# Editing a nanobody against a PadR domain protein

The target is a transcription regulator PadR N-terminal domain-containing protein from Planctomycetota.

Target sequence: MNLQNWETQLRKGLLEIVILNFLRKGRSHGYEMVRVLKGIEGLEMREGNIYPILSRLQSDGLVSSTTESSQDGPPRKYFELTAKGNSALAEMNAHWDKIVLSIERVRGK

Starting nanobody, numbered sequentially rather than by an antibody scheme: EVQLVESGGGLVQAGESLRLSCAASGSIAGADMLGWYRQPPGKQREGVAAIWLGDMLAYAESVKGRFAISKANAKNTVYLQMNSLRPEDTAVYYCKVERGKDKYWGQGTQVTVSS

Predicted starting complex, target first:
């Protein structure tokens, strides 16, 4: 078994819940979101996987975006959870907690 | 040090299209922001379009749906496709590249849209 491939598959399943939990704290500029999430060890998050996931979440109605411009700055796109997104995230977090407990039970911890 | 040279400006009539190019003397891959700004006559310079982290696009409301920013990393070039031009789009257009704390501006290219 290639450990790096296993880690990659594991992370693919987690990115949506990570992004949605990040937005639970408040709306965020996409640039800042990517910089913060890239700094989290073990997740290997990059703009190449974060941005497509945000686009899909927006298509699903879980996230919305607005664009704001300053007089002397470039335009910036902000993302935030919708009401549907908040509800979905609560269910996802509950499922995640159950998965974590199930895995620990098997490991004997 | 990166130098930026804009081209593609000119005189066009309302409703027509122009494509601006911004050639960089060095790599634009990995830039934090690639952007286009404009300075209308007698007004302050304003942001028009941006690519954040190579992939995330944002547009000023006044140009959304009419302008499209893009890039070709292999050519170290940033583009601005301007469709359905209006007289109020008349301005000197500048490109900008941000990488960390470094900010690079082009010299500007004039776009004039007659009614």
């Amino acid at each position: 078994m290639n450990l790096q491939n296993w880690e990659t598959q594991l992370r693919k399943g987690l990115l949506e819940i990570v992004i949605l939990n990040f937005l639970r704290k408040g709306r965020s500029h996409g640039y800042e979101m990517v910089r913060v999430l890239k700094g989290i060890e073990g997740l290997e998050m990059r703009e190449g996987n974060i941005y497509p996931i945000l686009s899909r979440l927006q298509s699903d109605g879980l996230v919305s975006s607005t664009t704001e411009s300053s007089q002397d700055g470039p335009p910036r796109k902000y993302f935030e959870l919708t009401a549907k997104g908040n509800s979905a995230l609560a269910e996802m977090n509950a499922h995640w907690d159950k998965i974590v407990l199930s895995i620990e039970r098997v490991r004997g911890k | 040090e990166v130098q930026l040279v804009e081209s593609g400006g000119g005189l066009v009539q309302a409703g027509e299209s122009l494509r601006l190019s911004c050639a960089a003397s060095g790599s634009i891959a990995g830039a934090d922001m690639l952007g286009w700004y404009r300075q209308p006559p007698g007004k302050q310079r304003e942001g028009v379009a941006a690519i954040w982290l190579g992939d995330m696009l944002a547009y000023a409301e006044s140009v959304k749906g009419r302008f499209a920013i893009s890039k070709a990393n292999a050519k170290n070039t940033v583009y601005l496709q301007m469709n359905s031009l209006r007289p109020e789009d008349t301005a000197v257009y500048y490109c900008k590249v941000e990488r960390g704390k470094d900010k690079y501006w082009g010299q500007g290219t004039q776009v004039t849209v007659s009614s």

Every structure and outcome here is a computed prediction, not an experimental measurement.

1. The edit is D32E, and the predicted verdict is neutral for binding. In the binder's CDR1, aspartate rests against Y31 on a target helix, and glutamate does the same. The longer side chain keeps the negative charge and finds no new partner, so the starting design remains the running best.

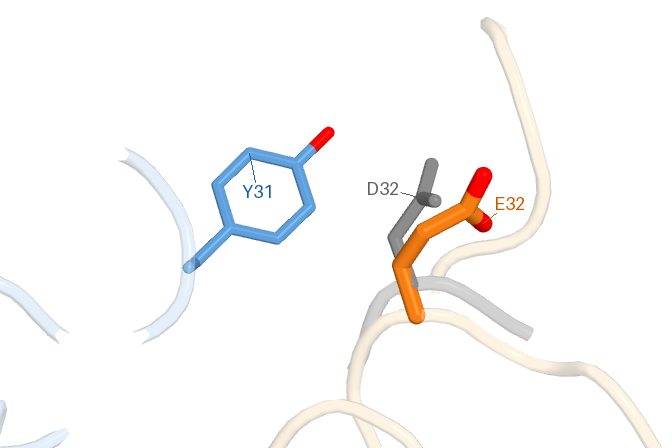
D32E beside target Y31, with the old side chain in gray, the new one in orange and target residues in blue. The close-ups each come from a single predicted structure, whose polar contacts are dashed; the text follows the consensus of the predictions, so the two can differ.

2. Set against the running best, M33R is predicted to bind less well. This CDR1 methionine lies against P74 in a target loop, and with arginine the model cannot place the binder reliably. A proline ring offers a nonpolar surface and nothing to balance a charge, which may explain the loss. M33 stays.

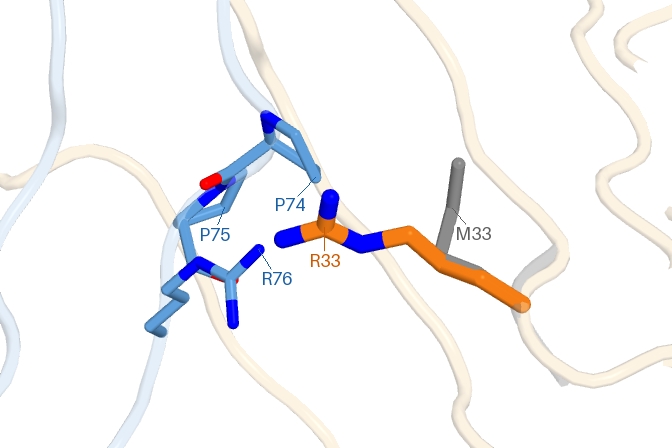
M33R laid onto the earlier design's pose, near target P74, P75 and R76.

3. W52K/L53M is expected to be a weaker binder than the running best. In CDR2, W52 touches target H29, Y31, P74 and R76 and hydrogen-bonds to the backbone of target P75, while L53 meets target Y31, V34 and E47. The mutant has no dependable pose. Trading a broad ring for a positive charge near the target's R76 looks costly, but either edit could be responsible, and neither is kept.

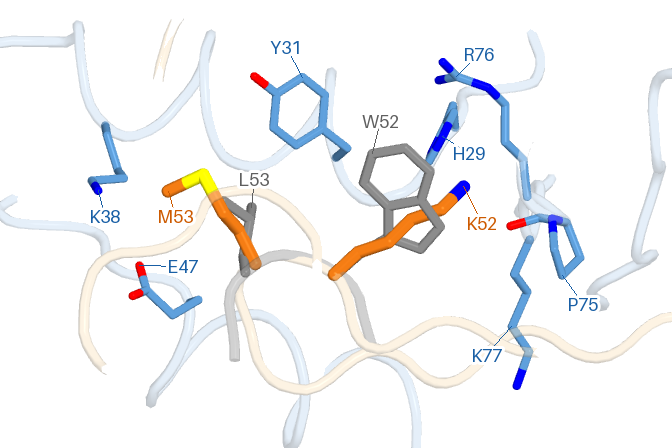
W52K/L53M laid onto the earlier design's pose, with target H29, Y31, E47, P75 and R76.

4. W52Y/A58V comes up as a likely no-op for predicted affinity. Tyrosine keeps the hydrogen bond to the target's P75 backbone and the contact with R76, but loses target H29, Y31 and P74. At CDR2 position 58, alanine touches target P75 and R76, whereas valine reaches T67, P75 and K77. The binder's framework also gains a backbone hydrogen bond, from its G47 to target S70. Gains and losses may be cancelling, and the running best stands.

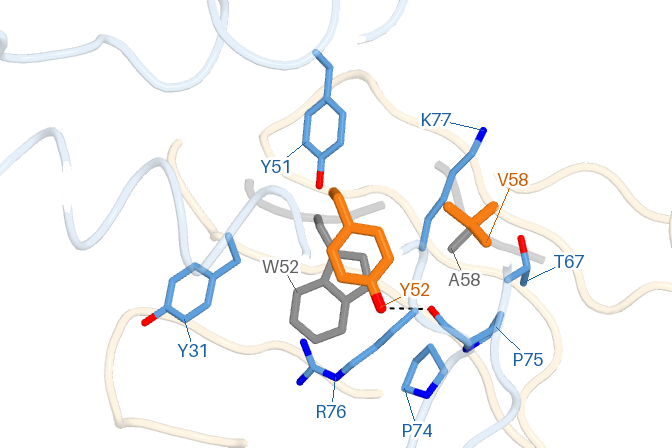
W52Y/A58V among target Y31, T67, P74, P75, R76 and K77.

5. For W52Y alone, the computed verdict is destabilizing for binding. The tryptophan's spread of contacts, from target Y31 to R76, gives way to an uncertain placement. Read alongside mutant 4, this suggests that the smaller ring is a liability and that A58V was compensating for it. W52 stays.

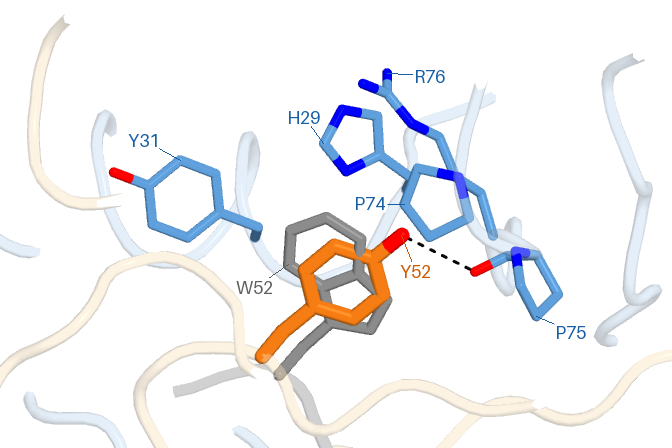
W52Y with target H29, Y31, P74, P75 and R76.

6. L57K and the running best are indistinguishable in modelled binding. Leucine and lysine alike only graze the target's K77, so this CDR2 position seems too peripheral for the added charge to matter. Elsewhere, binder D32 and the backbone of L53 gain hydrogen bonds to target Y31 and Y51 respectively, while L53 loses target V34. The edit is not kept.

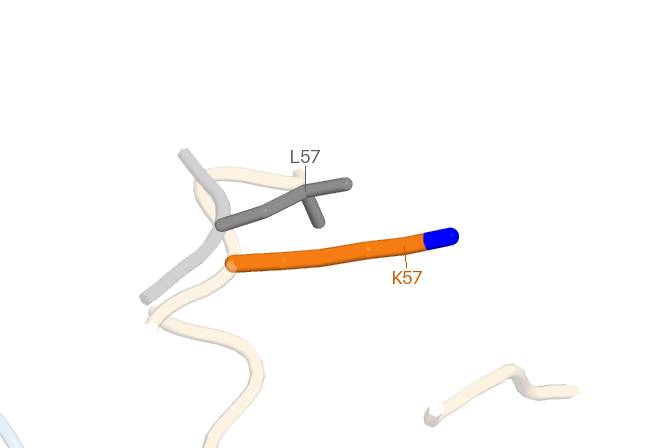
L57K, with no target residue close enough to be drawn.

7. M56E/A58T is predicted to be a stronger binder than the running best. In CDR2, methionine 56 lies against target G30 and Y51; glutamate hydrogen-bonds to Y51 and touches K77, a plausible neighbour for an acid. Threonine 58 gives up alanine's contact with target R76 but hydrogen-bonds to the P75 backbone. Binder D32 also gains a salt bridge with target R35, while M33 and W52 lose target P74. The new polar contacts may explain the gain, though the credit cannot be divided. Both edits enter the running best.

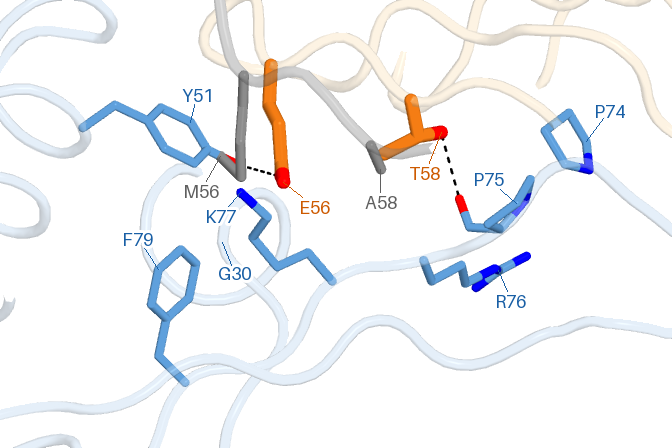
M56E/A58T with target G30, Y51, P75, R76 and K77.

8. T58V/Y59L signals a possible gain in predicted affinity. Valine has threonine's shape without the hydroxyl, so it drops the hydrogen bond to target P75 and instead sits along P75, R76 and K77, where the loop becomes a strand. Its CDR2 neighbour at 59 only brushes the target, as tyrosine or as leucine. The pose shifts: binder M33 regains target P74 and framework R45 forms a salt bridge with target D72, while the bridge from D32 to target R35 goes. A better nonpolar fit at 58 would agree with mutant 4, but neither edit is isolated here. Both are carried forward.

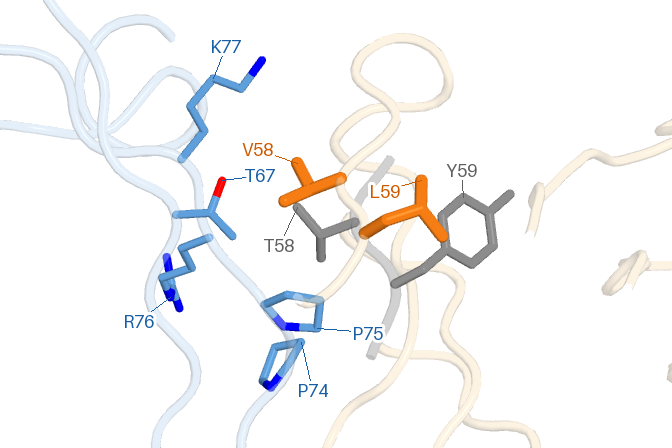
T58V/Y59L beside target T67, P75, R76 and K77.

9. With L53V/V58D, the predicted verdict is strongly destabilizing for binding. L53 spans target Y31, V34 and E47, V58 covers target P75 through K77, and the mutant yields no trustworthy complex. Valine may be too short at 53, and aspartate may suit the nonpolar contact at 58 poorly despite the target's positive charges nearby. Both edits are dropped.

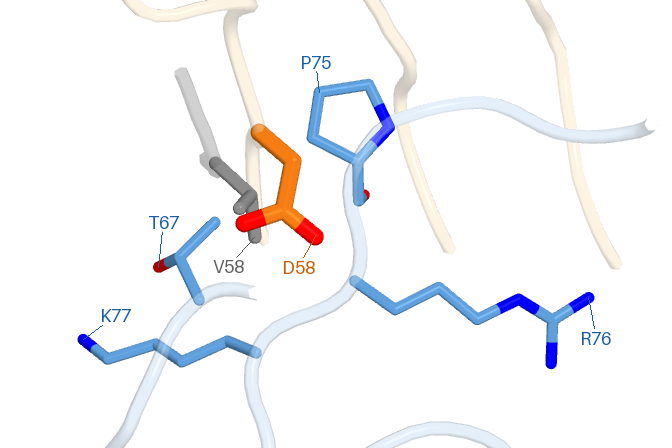
V58D with target T67, P75, R76 and K77.

10. Compared with the running best, D32N has inferior predicted binding. Asparagine keeps the contact with target Y31 and even adds a hydrogen bond to it. However, binder L53 loses target V34 and E47, and binder D55 loses target Y51. Since glutamate was tolerated at 32, the missing charge may matter more than the extra bond. D32 stays.

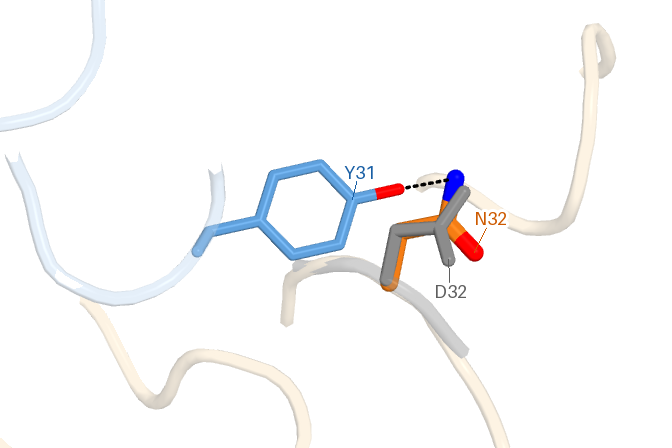
D32N beside target Y31.

11. E56S/V58L is expected to be a much weaker binder than the running best. E56 rests on target Y51 and V58 on target P75, R76 and K77, but the model finds no convincing arrangement for the mutant. Serine may fall short of the tyrosine, and leucine may crowd the strand. The two effects cannot be separated, and neither edit is kept.

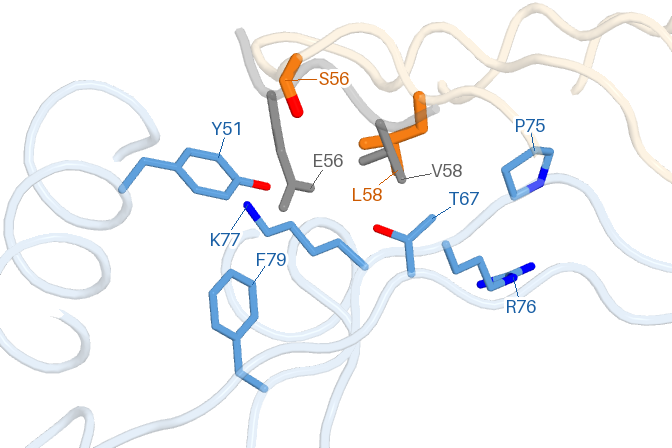
E56S/V58L with target Y51, P75, R76 and K77.

12. W52F/V58I points to a large loss of predicted affinity. Both residues it replaces bear on the target around P75 and R76, and the mutant's placement is unreliable. Phenylalanine cannot make the side-chain hydrogen bond that tryptophan can, and isoleucine adds bulk where valine already fits. Either could be the cause, and the running best is unchanged.

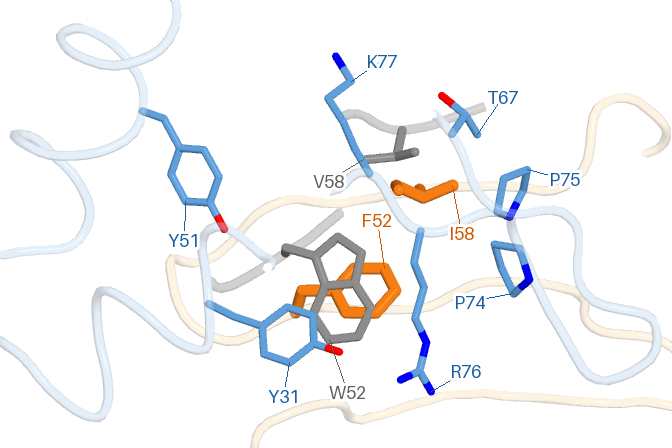
W52F/V58I among target Y31, P74, P75, R76 and K77.

13. The edits are L53F/E56W, and the computed verdict is strongly destabilizing for binding. L53 and E56 face the target's helices, around Y31 and Y51 respectively. With large aromatic rings in both places, no credible pose emerges. Crowding is a reasonable guess, though not one that can be pinned on either ring. Both edits are discarded.

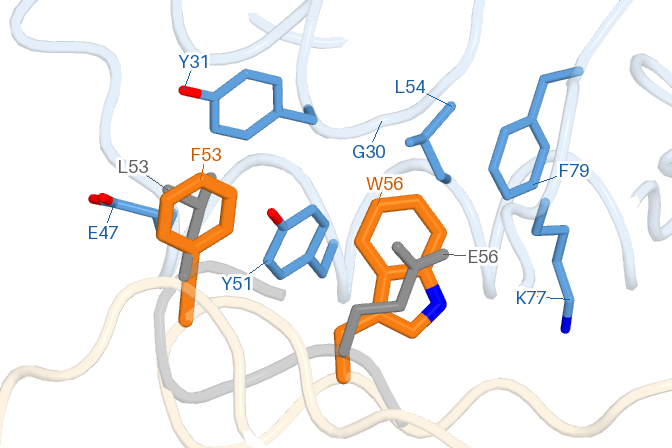
L53F/E56W with target G30, Y31, E47, Y51 and K77.

14. Next to the running best, D32A/L53F is modelled as binding far less well. Binder D32 and L53 both touch target Y31, and once they change, the model cannot settle on a complex. L53F is shared with mutant 13, which casts suspicion on it, but removing the acid at 32 was already unfavourable in mutant 10. Neither edit is kept.

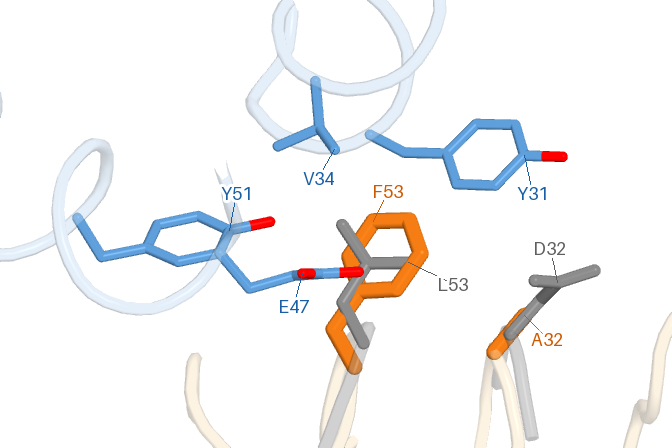
D32A/L53F with target Y31, V34, E47 and Y51.

15. G30D/W52Y is predicted to be a far weaker binder than the running best. The binder's G30, in CDR1, has no consistent target contact, whereas W52 meets target Y31, P74 and R76 and bonds to the P75 backbone. The mutant has no reliable pose, even with the valine at 58 that accompanied tyrosine in mutant 4. Losing the tryptophan is a likely factor, and replacing a flexible glycine could also disturb the loop. Both edits are dropped.

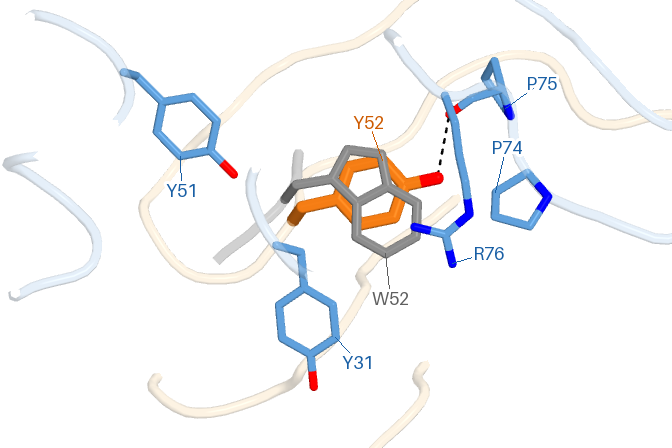
W52Y with target Y31, Y51, P74, P75 and R76.

16. W52L registers as a large loss in predicted affinity. Leucine is hydrophobic, but it has neither tryptophan's flat face to cover target Y31, P74 and R76 nor a side-chain donor for the P75 backbone, and the complex becomes uncertain. This single edit suggests that nonpolar character alone is not enough here. W52 stays.

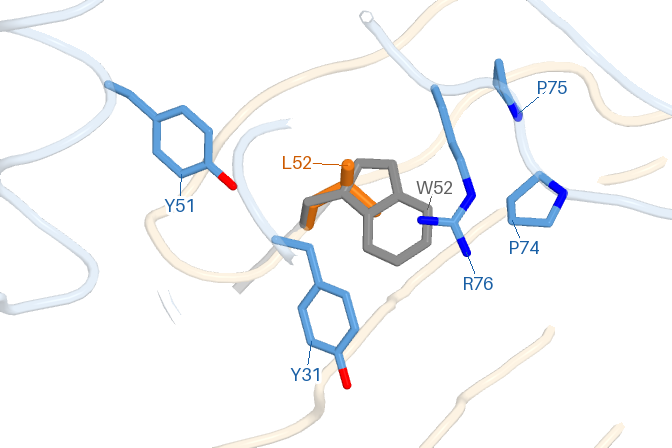
W52L laid onto the earlier design's pose, near target Y31, P74, P75 and R76.

17. For D55Q, the predicted verdict is strongly stabilizing for binding. This CDR2 aspartate touches target Y51; glutamine keeps that contact and extends to E47 in a target loop. Removing a negative charge near E47 plausibly relieves repulsion, while the longer, neutral side chain can lie against both residues. D55Q joins the running best.

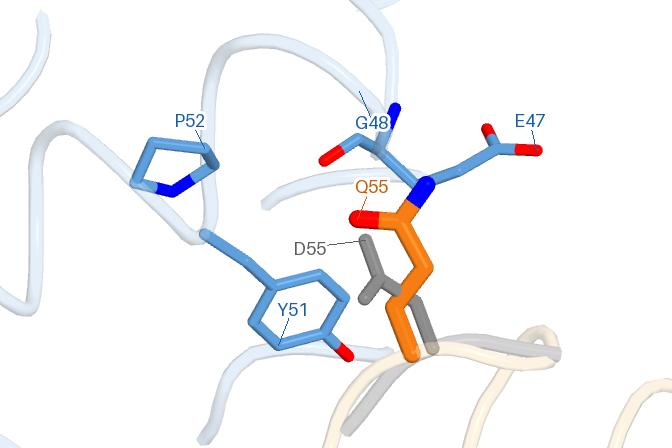
D55Q with target E47, G48, Y51 and P52.

18. Measured up against the running best in the model, D32M binds less well. Methionine touches target Y31 just as aspartate does, so the contacts do not explain the drop. It does echo the other losses that follow removal of the acid at this position. D32 stays.

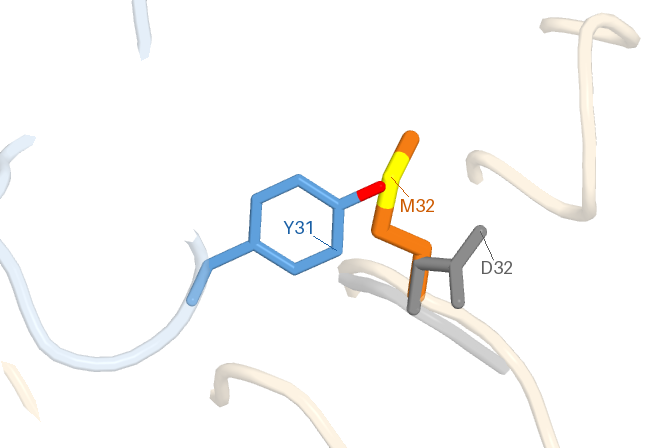
D32M beside target Y31.

19. A50G/Q55M is expected to be a weaker binder than the running best. In CDR2, alanine 50 sits against target P75, while glycine only skims P74 and P75. Methionine 55 keeps target E47 and Y51 and adds G48. The binder gains hydrogen bonds to the backbone of target S70 and D72, but its Y37 loses target P74, W52 loses target Y31, and R45 loses its salt bridge with target D72. The missing methyl group or the missing amide could be responsible, and neither edit is kept.

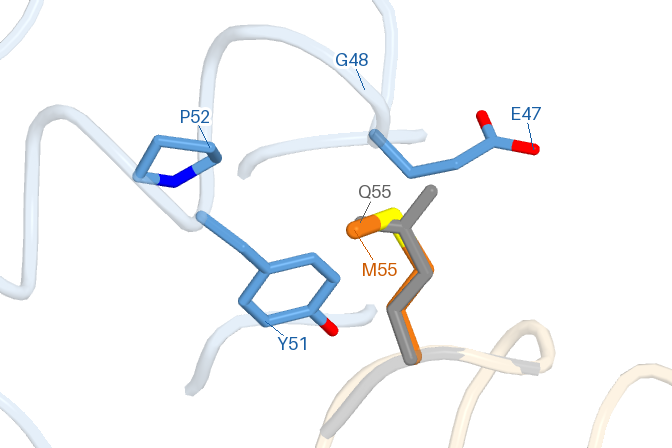
Q55M with target E47, G48, Y51 and P52.

The best design overall is mutant 17, which carries D55Q/M56E/A58V/Y59L. It is predicted to bind far better than the start, with moderate confidence in the modelled interface.

Final sequence: EVQLVESGGGLVQAGESLRLSCAASGSIAGADMLGWYRQPPGKQREGVAAIWLGQELVLAESVKGRFAISKANAKNTVYLQMNSLRPEDTAVYYCKVERGKDKYWGQGTQVTVSS

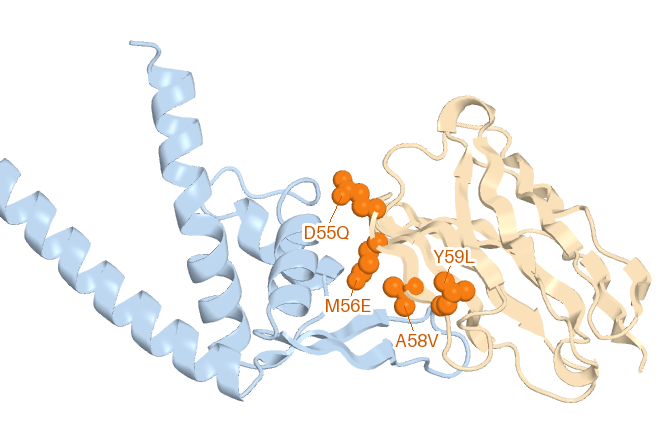
The whole final complex, with the target in pale blue, the binder in pale orange and the side chains that differ from the start as orange spheres.

Along the target's stretch from Q71 to K77, the predictions favor a close, largely nonpolar fit. Tryptophan at binder position 52 is central, joining target Y31 to P74 and R76 while hydrogen-bonding to the P75 backbone. Around it, the favored design has methionine at 33 against target P74, alanine at 50 against P75, and a compact valine at 58 along P75 to K77. The framework contributes too: binder Y37 lies along target D72 to P74, Q44 hydrogen-bonds to target Q71, and R45 forms a salt bridge with target D72.

On the helical side, the predictions favor an acid at binder position 32 beside target Y31, and leucine at 53 among target Y31, V34, E47 and Y51. Neutral glutamine at 55, beside target E47 and Y51, gives the clearest gain from a single edit. Glutamate at 56 hydrogen-bonds to target Y51, although it and leucine 59 each arrived with another edit, so their individual value is uncertain.

The predictions argue against replacing the binder's W52, putting arginine at 33, removing the charge at 32, or keeping aspartate at 55. More tentatively, because the evidence comes from paired edits, they disfavor changing L53, putting serine or tryptophan at 56, shrinking A50 to glycine, and placing an acid or anything larger than valine at 58.